# Substitutions across a nanobody interface with a YgiT-type zinc finger domain-containing protein

The target is a YgiT-type zinc finger domain-containing protein from Bacteria.

Target sequence: MKCVICKTGQTHPGTTTVTLQRANTVVVIRDVPAEICENCGEHYLSEPTAKRVYADADETARRHVEVEIQRYAA

Starting nanobody sequence: QVQLQESGGGLVQAGGSLRLSCAVSGSIDIDGEHDWYRQAPGKQRELVASLDSDGDTDYADSVKGRFTITRDNAKNTVYLQMNSLKPEDTAVYYCHAPAESEYDPHIFIYYWGQGTQVTVSS

Predicted structure:
């Protein structure tokens, strides 16, 4: 798809690392499926993927950890 | 929740016209980037028209001069006006928009509508 940030590149399927902060918790989720711009490297999550990422981050925050690194579950 | 909902597809004779509508809701900004894609049977999905936040438009060569993308901010709706339709325009038409995440402003999410069938008969 067309990249809306650089307005020049096309996006292609790949993976990315997403870092989220929820209050006192930092969650790092590796290997998240995304569309990645070939020109500027911007990543775009599908709606279902984003919902899963946010659910995982919110679950981690409820456990009151300070930092967690996890892998996206397919 | 459906964020993009297409309507206005149908059966039309060659040379005819249709206007597709895409109702925009939720976290998607009507003033942001909005695109129309189409997919014919056995083909890859292709970009048809784009409308950016500055109001600039771009069109696939195959539809240039026949199709027009617009938005109506009051109705939160994006339109694709399709004139001089050809059998080659037969496809499922999808509206598409990226949006910045409400929770994490450095994360973009892309949204697709369900699609609307356009069939152009000879």
């Amino acid at each position: 798809m067309k990249c809306v940030i650089c307005k020049t590149g096309q996006t292609h399927p790949g993976t990315t690392t997403v870092t989220l902060q929820r209050a006192n918790t930092v969650v790092v989720i590796r290997d998240v499926p995304a569309e990645i711009c070939e020109n500027c490297g911007e990543h775009y999550l599908s709606e279902p993927t984003a919902k899963r990422v946010y659910a995982d981050a919110d679950e981690t925050a409820r456990r009151h950890v300070e930092v967690e690194i996890q892998r996206y579950a397919a | 929740q459906v964020q993009l909902q297409e309507s206005g597809g149908g059966l039309v004779q060659a040379g005819g016209s249709l206007r597709l509508s895409c109702a925009v809701s939720g976290s998607i900004d009507i003033d942001g980037e909005h695109d129309w894609y189409r997919q014919a049977p056995g083909k890859q999905r292709e970009l048809v028209a784009s409308l950016d936040s500055d109001g600039d438009t771009d069109y696939a060569d195959s539809v240039k001069g026949r199709f027009t993308i617009t938005r109506d901010n009051a109705k939160n709706t994006v339109y694709l006006q399709m004139n001089s339709l050809k059998p080659e325009d037969t496809a499922v038409y999808y509206c598409h928009a990226p949006a910045e995440s409400e929770y994490d402003p450095h994360i973009f999410i892309y949204y697709w509508g369900q699609g609307t069938q356009v069939t152009v008969s000879s």

No binding was measured for anything described here: the structures and the effects of every substitution are computed predictions.

## Acidic residues facing K7 and R22

Trial 1 combined D52→N in CDR2 with D104→V in CDR3 (residues are numbered sequentially along each chain). The double variant ranked far lower than the baseline, here the starting nanobody, which stayed in place. In the baseline, binder D52 formed a salt bridge with target K7, while binder D104 formed one with target R22 and rested against L20. With both substitutions, the model no longer settled on a believable placement of the nanobody, so no new contacts can be read. Both changes removed a negative charge that faced a positive one, which may be why the pair is expected to hurt, though the two effects cannot be separated.

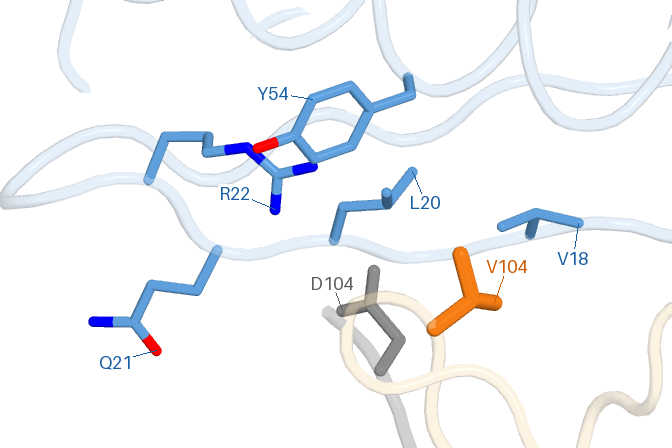
Close-up of D104→V, with the old side chain in gray, the new one in orange and target residues V18, L20, Q21, R22 and Y54 in blue. In every panel, a dashed line is a polar contact in that particular model; the text goes by what most predictions agree on, which may be fewer bonds.

## The end of CDR3 near Y54 and E47

Trial 2 paired Y103→F with Y111→R, both in CDR3. It too ranked far lower, and the baseline did not change. Y103 had lain against target Y54, and Y111 against target E47 in a helix. Again no reliable placement emerged. Phenylalanine keeps the aromatic ring, and arginine would bring a positive charge towards the negative E47, so simple chemistry does not account for so large a predicted drop.

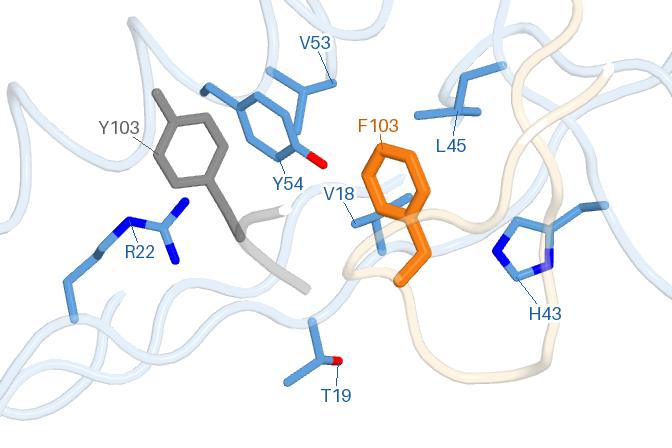
Close-up of Y103→F, laid onto the earlier design's pose, near target residues V18, T19, R22, H43, L45, V53 and Y54.

Trial 3 joined E33→D in CDR1 to Y103→R in CDR3. This pair ranked higher than the baseline and replaced it. D33 stayed against target V4, as E33 had. R103 kept the contact with Y54 and added a salt bridge with target D58, although it also came close to the like-charged R22. Nearby, binder S53 gained a hydrogen bond to K7, binder D54 a salt bridge with K7, and D104 a hydrogen bond to Y54, while D104 left L20. The opposite charges of R103 and target D58 offer a plausible reason for the predicted gain, but E33→D was never tested apart from it.

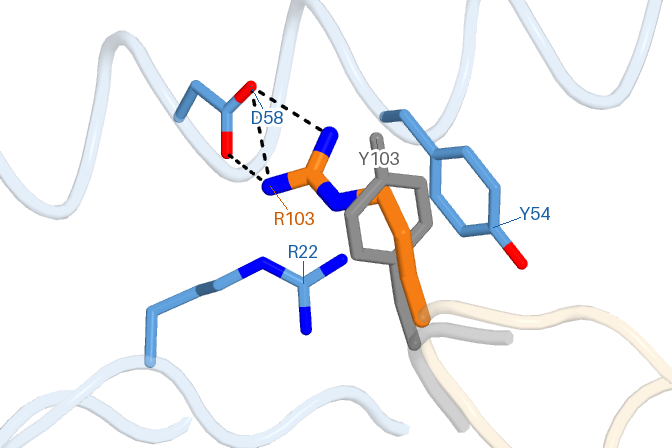
Close-up of Y103→R with target residues R22, Y54 and D58.

## CDR1 at V4 and CDR3 at the helix

Trial 4 brought together D33→M in CDR1 and I109→Y in CDR3. The variant is expected to hurt binding severely, and the baseline was kept. D33 had rested on V4, and I109 had filled the space beside E47 and A50 on the target's helix. The model found no dependable arrangement for the new pair. Tyrosine's extra bulk next to the small A50 may have contributed, but the methionine could equally have mattered.

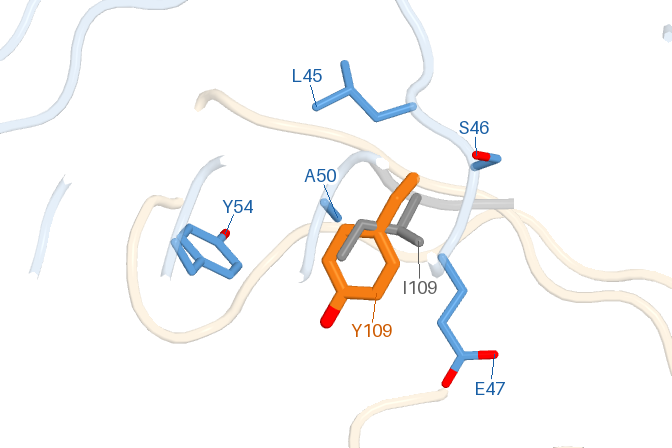
Close-up of I109→Y with target residues L45, S46, E47, A50 and Y54.

Trial 5 coupled D52→E in CDR2 with I107→W in CDR3. It ranked far below the baseline, which carried on unchanged. D52 had been bridged to K7, and I107 had sat against L20 and L45, two nonpolar residues on target strands. Neither contact could be traced in the variant, because its placement was unreliable. Glutamate keeps the negative charge, so charge loss cannot be the explanation here; the much larger tryptophan may have been hard to accommodate.

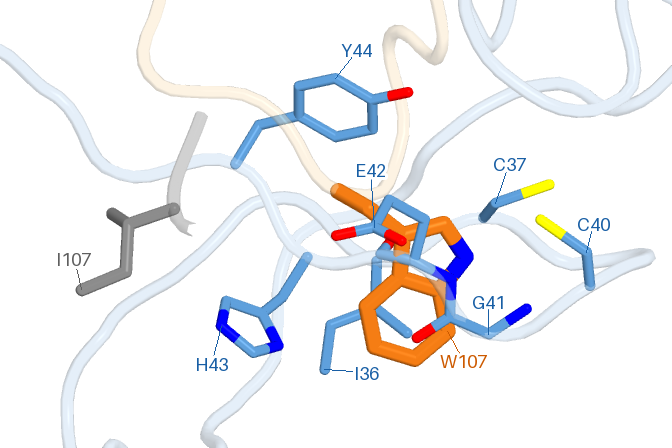
Close-up of I107→W, laid onto the earlier design's pose, near target residues I36, C37, C40, G41, E42, H43 and Y44.

## CDR3 beside V4, I5 and Y44

Trial 6 made two CDR3 substitutions, P98→W and Y111→R. Together they ranked lower than the baseline and were not carried forward. P98 had touched both V4 and Y44; W98 held on to V4 only. R111 stayed beside E47 and formed a salt bridge with it, yet that was not enough to lift the pair. The hydrogen bond from binder S53 to K7 also disappeared. Tryptophan's size may have cost the Y44 contact, but the drop cannot be assigned to either substitution.

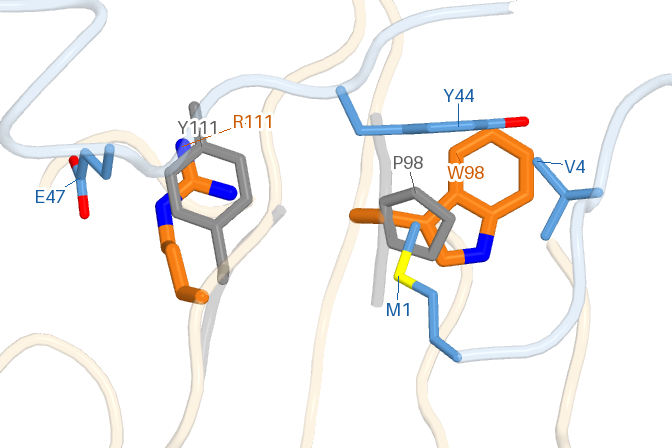
Close-up of P98→W and Y111→R with target residues M1, V4, Y44 and E47.

Trial 7 changed four CDR3 residues at once: P98→W, S101→I, D104→Q and F108→L. The result ranked far lower, leaving the baseline as it was. W98 this time reached both V4 and Y44, and L108 preserved F108's contacts with I5, E42 and Y44 as well as the backbone hydrogen bonding with L45. The damage showed at the other two positions. S101 had made a hydrogen bond to Y54, but I101 only grazed that residue. D104 had bridged R22 and bonded to Y54, whereas Q104 made just slight contact with L20 and Q21. Contacts from S53 and D54 to K7 were lost, as was R103's packing against Y54; Y37 gained a hydrogen bond to the backbone of K2. The uncharged glutamine could not replace aspartate's salt bridge, a likely part of the predicted loss.

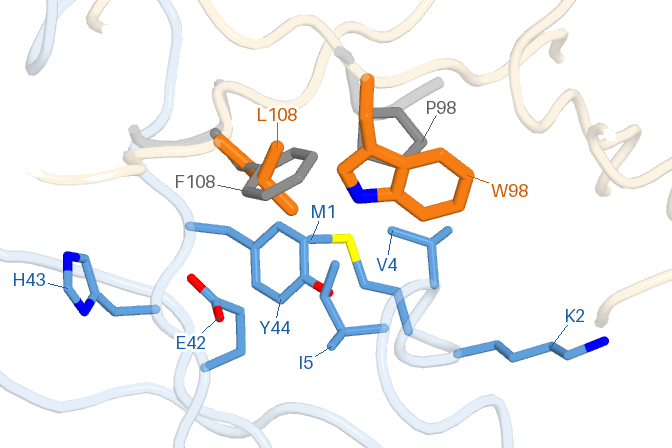
Close-up of F108→L and P98→W with target residues M1, K2, V4, I5, E42, H43 and Y44.

Trial 8 tested F108→R in CDR3 alone. It ranked lower, and the baseline held. R108 retained F108's neighbors I5, E42 and Y44 and its backbone hydrogen bonding with L45, and it added a salt bridge with E42. Elsewhere, Y37 touched M1 and bonded to the backbone of K2, and S50 bonded to K2. Against these gains, S53 and D54 lost their contacts with K7, and R103 came away from Y54. Those distant losses may have outweighed the favorable charge pairing at E42.

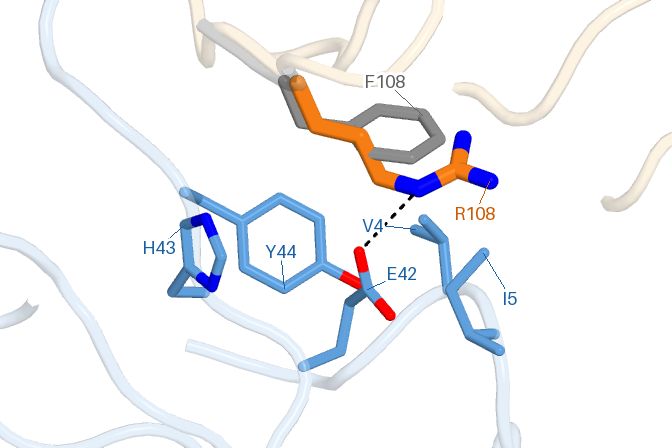
Close-up of F108→R with target residues V4, I5, E42, H43 and Y44.

## CDR2 at K7

Trial 9 replaced a single CDR2 residue, D52→Q. The variant ranked lower than the baseline and was set aside. D52's salt bridge with K7 gave way to faint contact with K2 and K7. Binder D33 picked up a salt bridge with K7, but S53 and D54 both lost their links to that lysine. Glutamine is polar but uncharged, so it cannot pair with K7 as aspartate does, which probably explains the predicted harm.

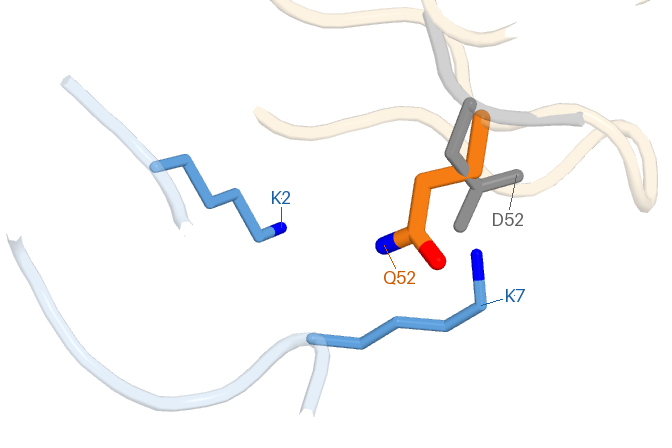
Close-up of D52→Q with target residues K2 and K7.

## The isoleucine at the helix

Trial 10 made one small change in CDR3, I109→L. Even so, it ranked far lower, and the baseline remained. I109 had rested on E47 and A50; L109 kept A50 but exchanged E47 for L45. D104 also lost its hydrogen bond to Y54. The two side chains are equally nonpolar and alike in size, so their different branching may matter, although the listed contacts hardly explain such a large predicted drop.

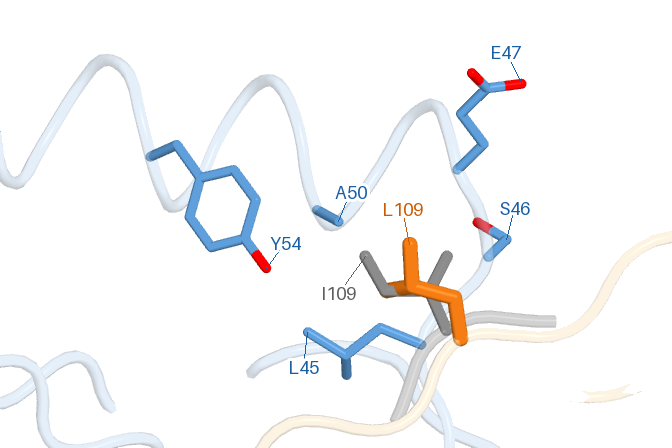
Close-up of I109→L with target residues L45, S46, E47, A50 and Y54.

## The central stretch of CDR3

Trial 11 introduced P98→H, D104→K, F108→S and Y110→R together. This combination is expected to hurt badly, and it did not displace the baseline. Among the four original residues, Y110 had the broadest contacts, touching M1, E35, Y44, L45 and S46 while sharing backbone hydrogen bonding with L45. The variant had no trustworthy placement from which to read replacements. K104 would set a positive charge near R22, where the baseline had a negative one, and that is one likely source of trouble among four inseparable changes.

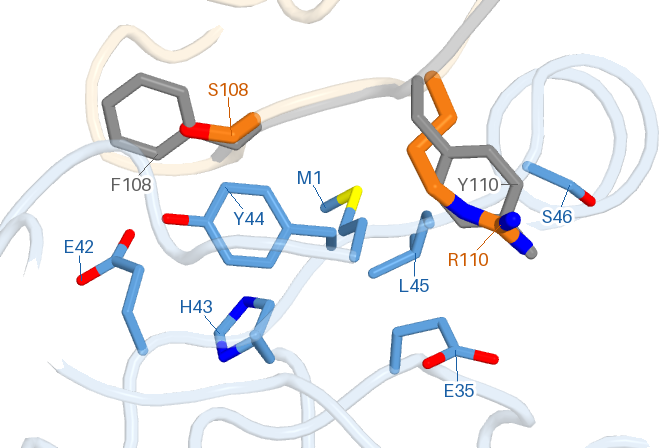
Close-up of Y110→R and F108→S with target residues M1, E35, E42, H43, Y44, L45 and S46.

Trial 12 put D33→G in CDR1 together with F108→T in CDR3. The pair ranked lower, so the baseline went forward unaltered. G33 made no lasting contact with the target, giving up V4. T108 kept Y44 and the backbone hydrogen bonding with L45 but lost I5 and E42. S53 no longer bonded to K7, nor did D104 touch Y54. Both new side chains are smaller, which fits the lost contacts without showing which change mattered more.

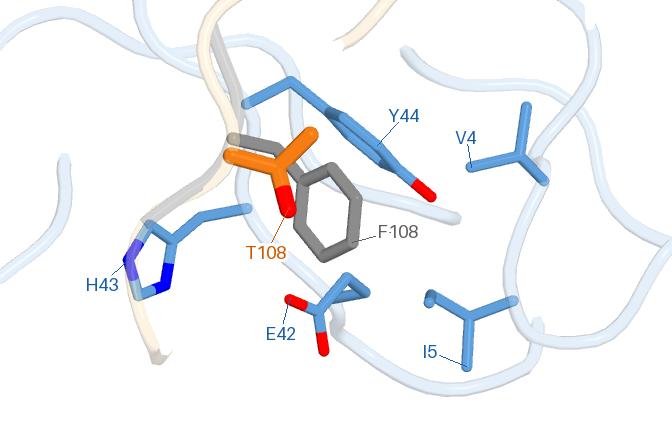
Close-up of F108→T with target residues V4, I5, E42, H43 and Y44.

Trial 13 made the single CDR3 substitution P98→V. It ranked higher and became the new baseline. V98 touched the same two residues as P98, V4 and Y44. The differences lay nearby: Y37 now met M1 and bonded to the backbone of K2, and L47 rested on K2, while S53 lost its bond to K7. Valine is compact and nonpolar, which suits V4, but so is proline; the added framework contacts are the likelier source of the predicted gain.

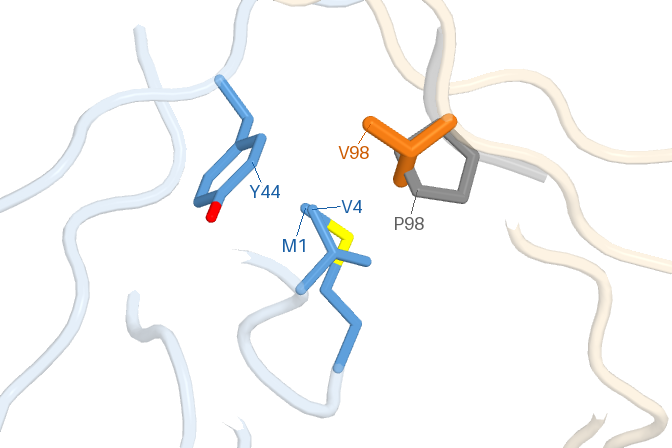
Close-up of P98→V with target residues M1, V4 and Y44.

Trial 14 combined H106→G and Y110→F in CDR3. The variant ranked level with the baseline, which was retained. H106 had only brushed T19, and G106 only brushed E42. F110 reproduced every contact of Y110, including the backbone hydrogen bonding with L45. The aromatic ring therefore seems to matter more than the hydroxyl, unless the two substitutions had offsetting effects.

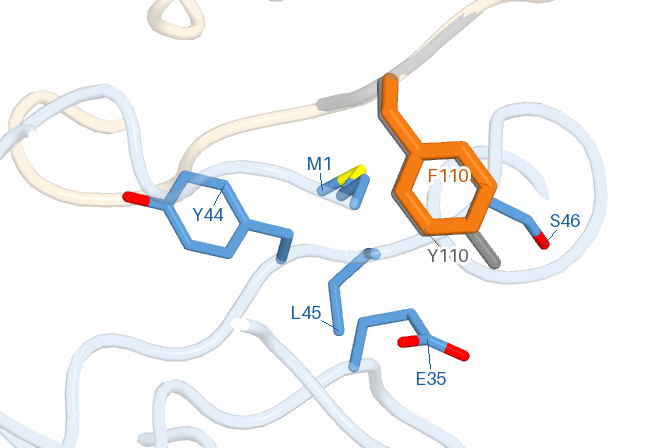
Close-up of Y110→F with target residues M1, E35, Y44, L45 and S46.

## CDR1 and CDR3 together

Trial 15 carried D29→S and H34→Y in CDR1 with E100→P and F108→R in CDR3. The set ranked higher than the baseline and took its place. Positions 29, 34 and 100 had no lasting contact with the target before or after. R108 stayed against I5 and Y44, kept its backbone hydrogen bonding with L45 and formed a salt bridge with E42. Q3 also came to rest on E47, and V98 on M1. Arginine's charge suits E42, but the same substitution ranked lower alone in Trial 8, on a different baseline. The predicted gain therefore belongs to the set, not to R108 by itself.

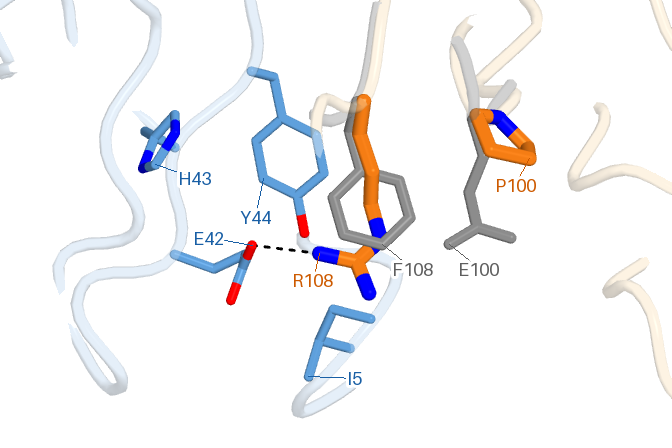
Close-up of F108→R and E100→P with target residues I5, E42, H43 and Y44.

## Positions away from the contact surface

Trial 16 changed G32→A in CDR1. It made no real difference to the ranking, and the baseline stayed. Neither residue touched the target steadily. Around them, the backbone of V2 gained a hydrogen bond to E47, while Q3 lost its contacts with E47 and I107 moved off Y54. These shifts appear to have roughly balanced.

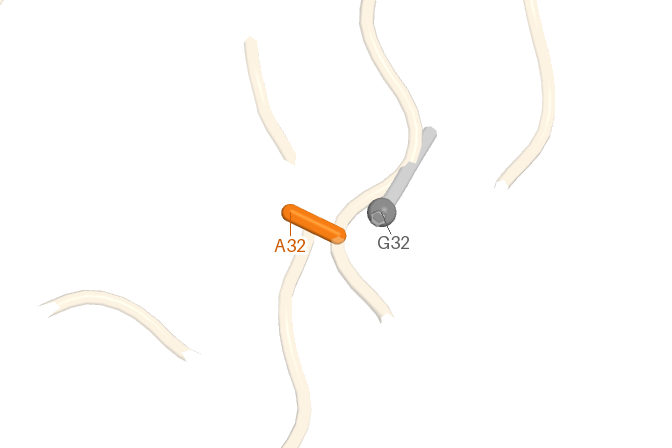
Close-up of G32→A, where no target residue is close enough to be drawn.

Trial 17 changed E102→L in CDR3. It ranked on a par with the baseline and was not adopted. Neither side chain had a steady partner on the target, and no other contact changed, which fits the neutral prediction.

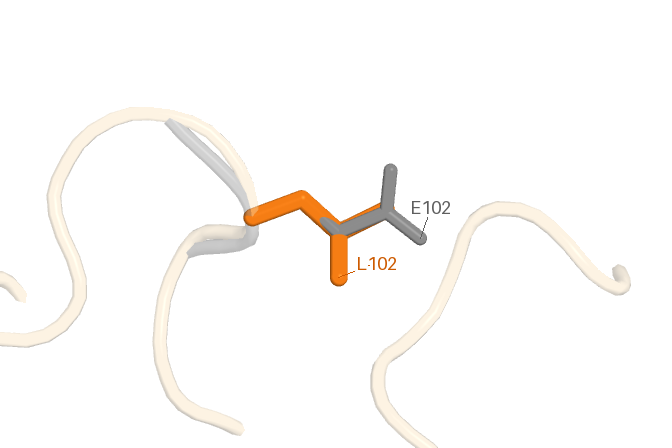
Close-up of E102→L, where no target residue is close enough to be drawn.

The best design overall was therefore the one from Trial 15, which also carried D33, R103 and V98 from earlier trials. It ranked far higher than the starting nanobody, and its interface was modelled with confidence.

Final nanobody sequence: QVQLQESGGGLVQAGGSLRLSCAVSGSISIDGDYDWYRQAPGKQRELVASLDSDGDTDYADSVKGRFTITRDNAKNTVYLQMNSLKPEDTAVYYCHAVAPSERDPHIRIYYWGQGTQVTVSS

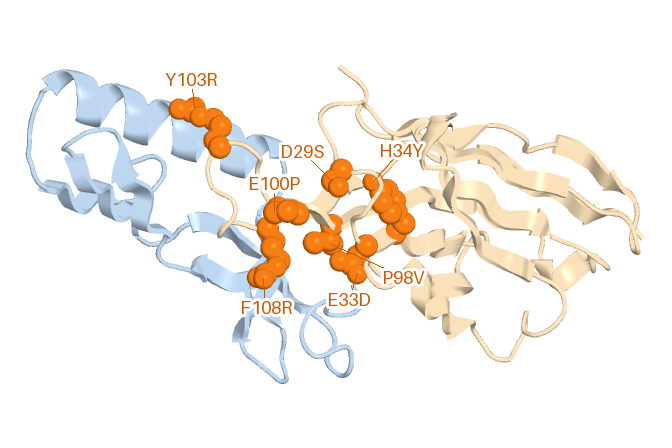
The whole final complex, with the target in pale blue, the binder in pale orange and the side chains that differ from the start as orange spheres.

## What this target wants from a binder

The predictions favor negative charge opposite the target's basic residues. Aspartate at 52 serves K7, and uncharged glutamine there ranked lower on its own. Aspartate at 104 serves R22; valine, glutamine and lysine all appeared in variants that ranked far lower, though always alongside other changes. Arginine at 103 can reach Y54 and target D58, a benefit seen only together with E33→D.

The nonpolar contacts call for close fit. Isoleucine at 109 is the clearest case, since leucine alone ranked far lower. Valine is favored at 98, while the larger tryptophan and histidine appeared only in losing combinations. An aromatic residue suits 110, where phenylalanine kept every contact. Isoleucine at 107 is the safer choice, as tryptophan was tried only in a failed pair.

Position 108 depends on its surroundings: arginine can pair with E42, but it ranked higher only within the later set. Positions 32 and 102 appear free to vary. What the predictions advise against is removing the charge at 52, altering isoleucine 109, or judging a substitution by its new contact alone, because losses elsewhere can outweigh it.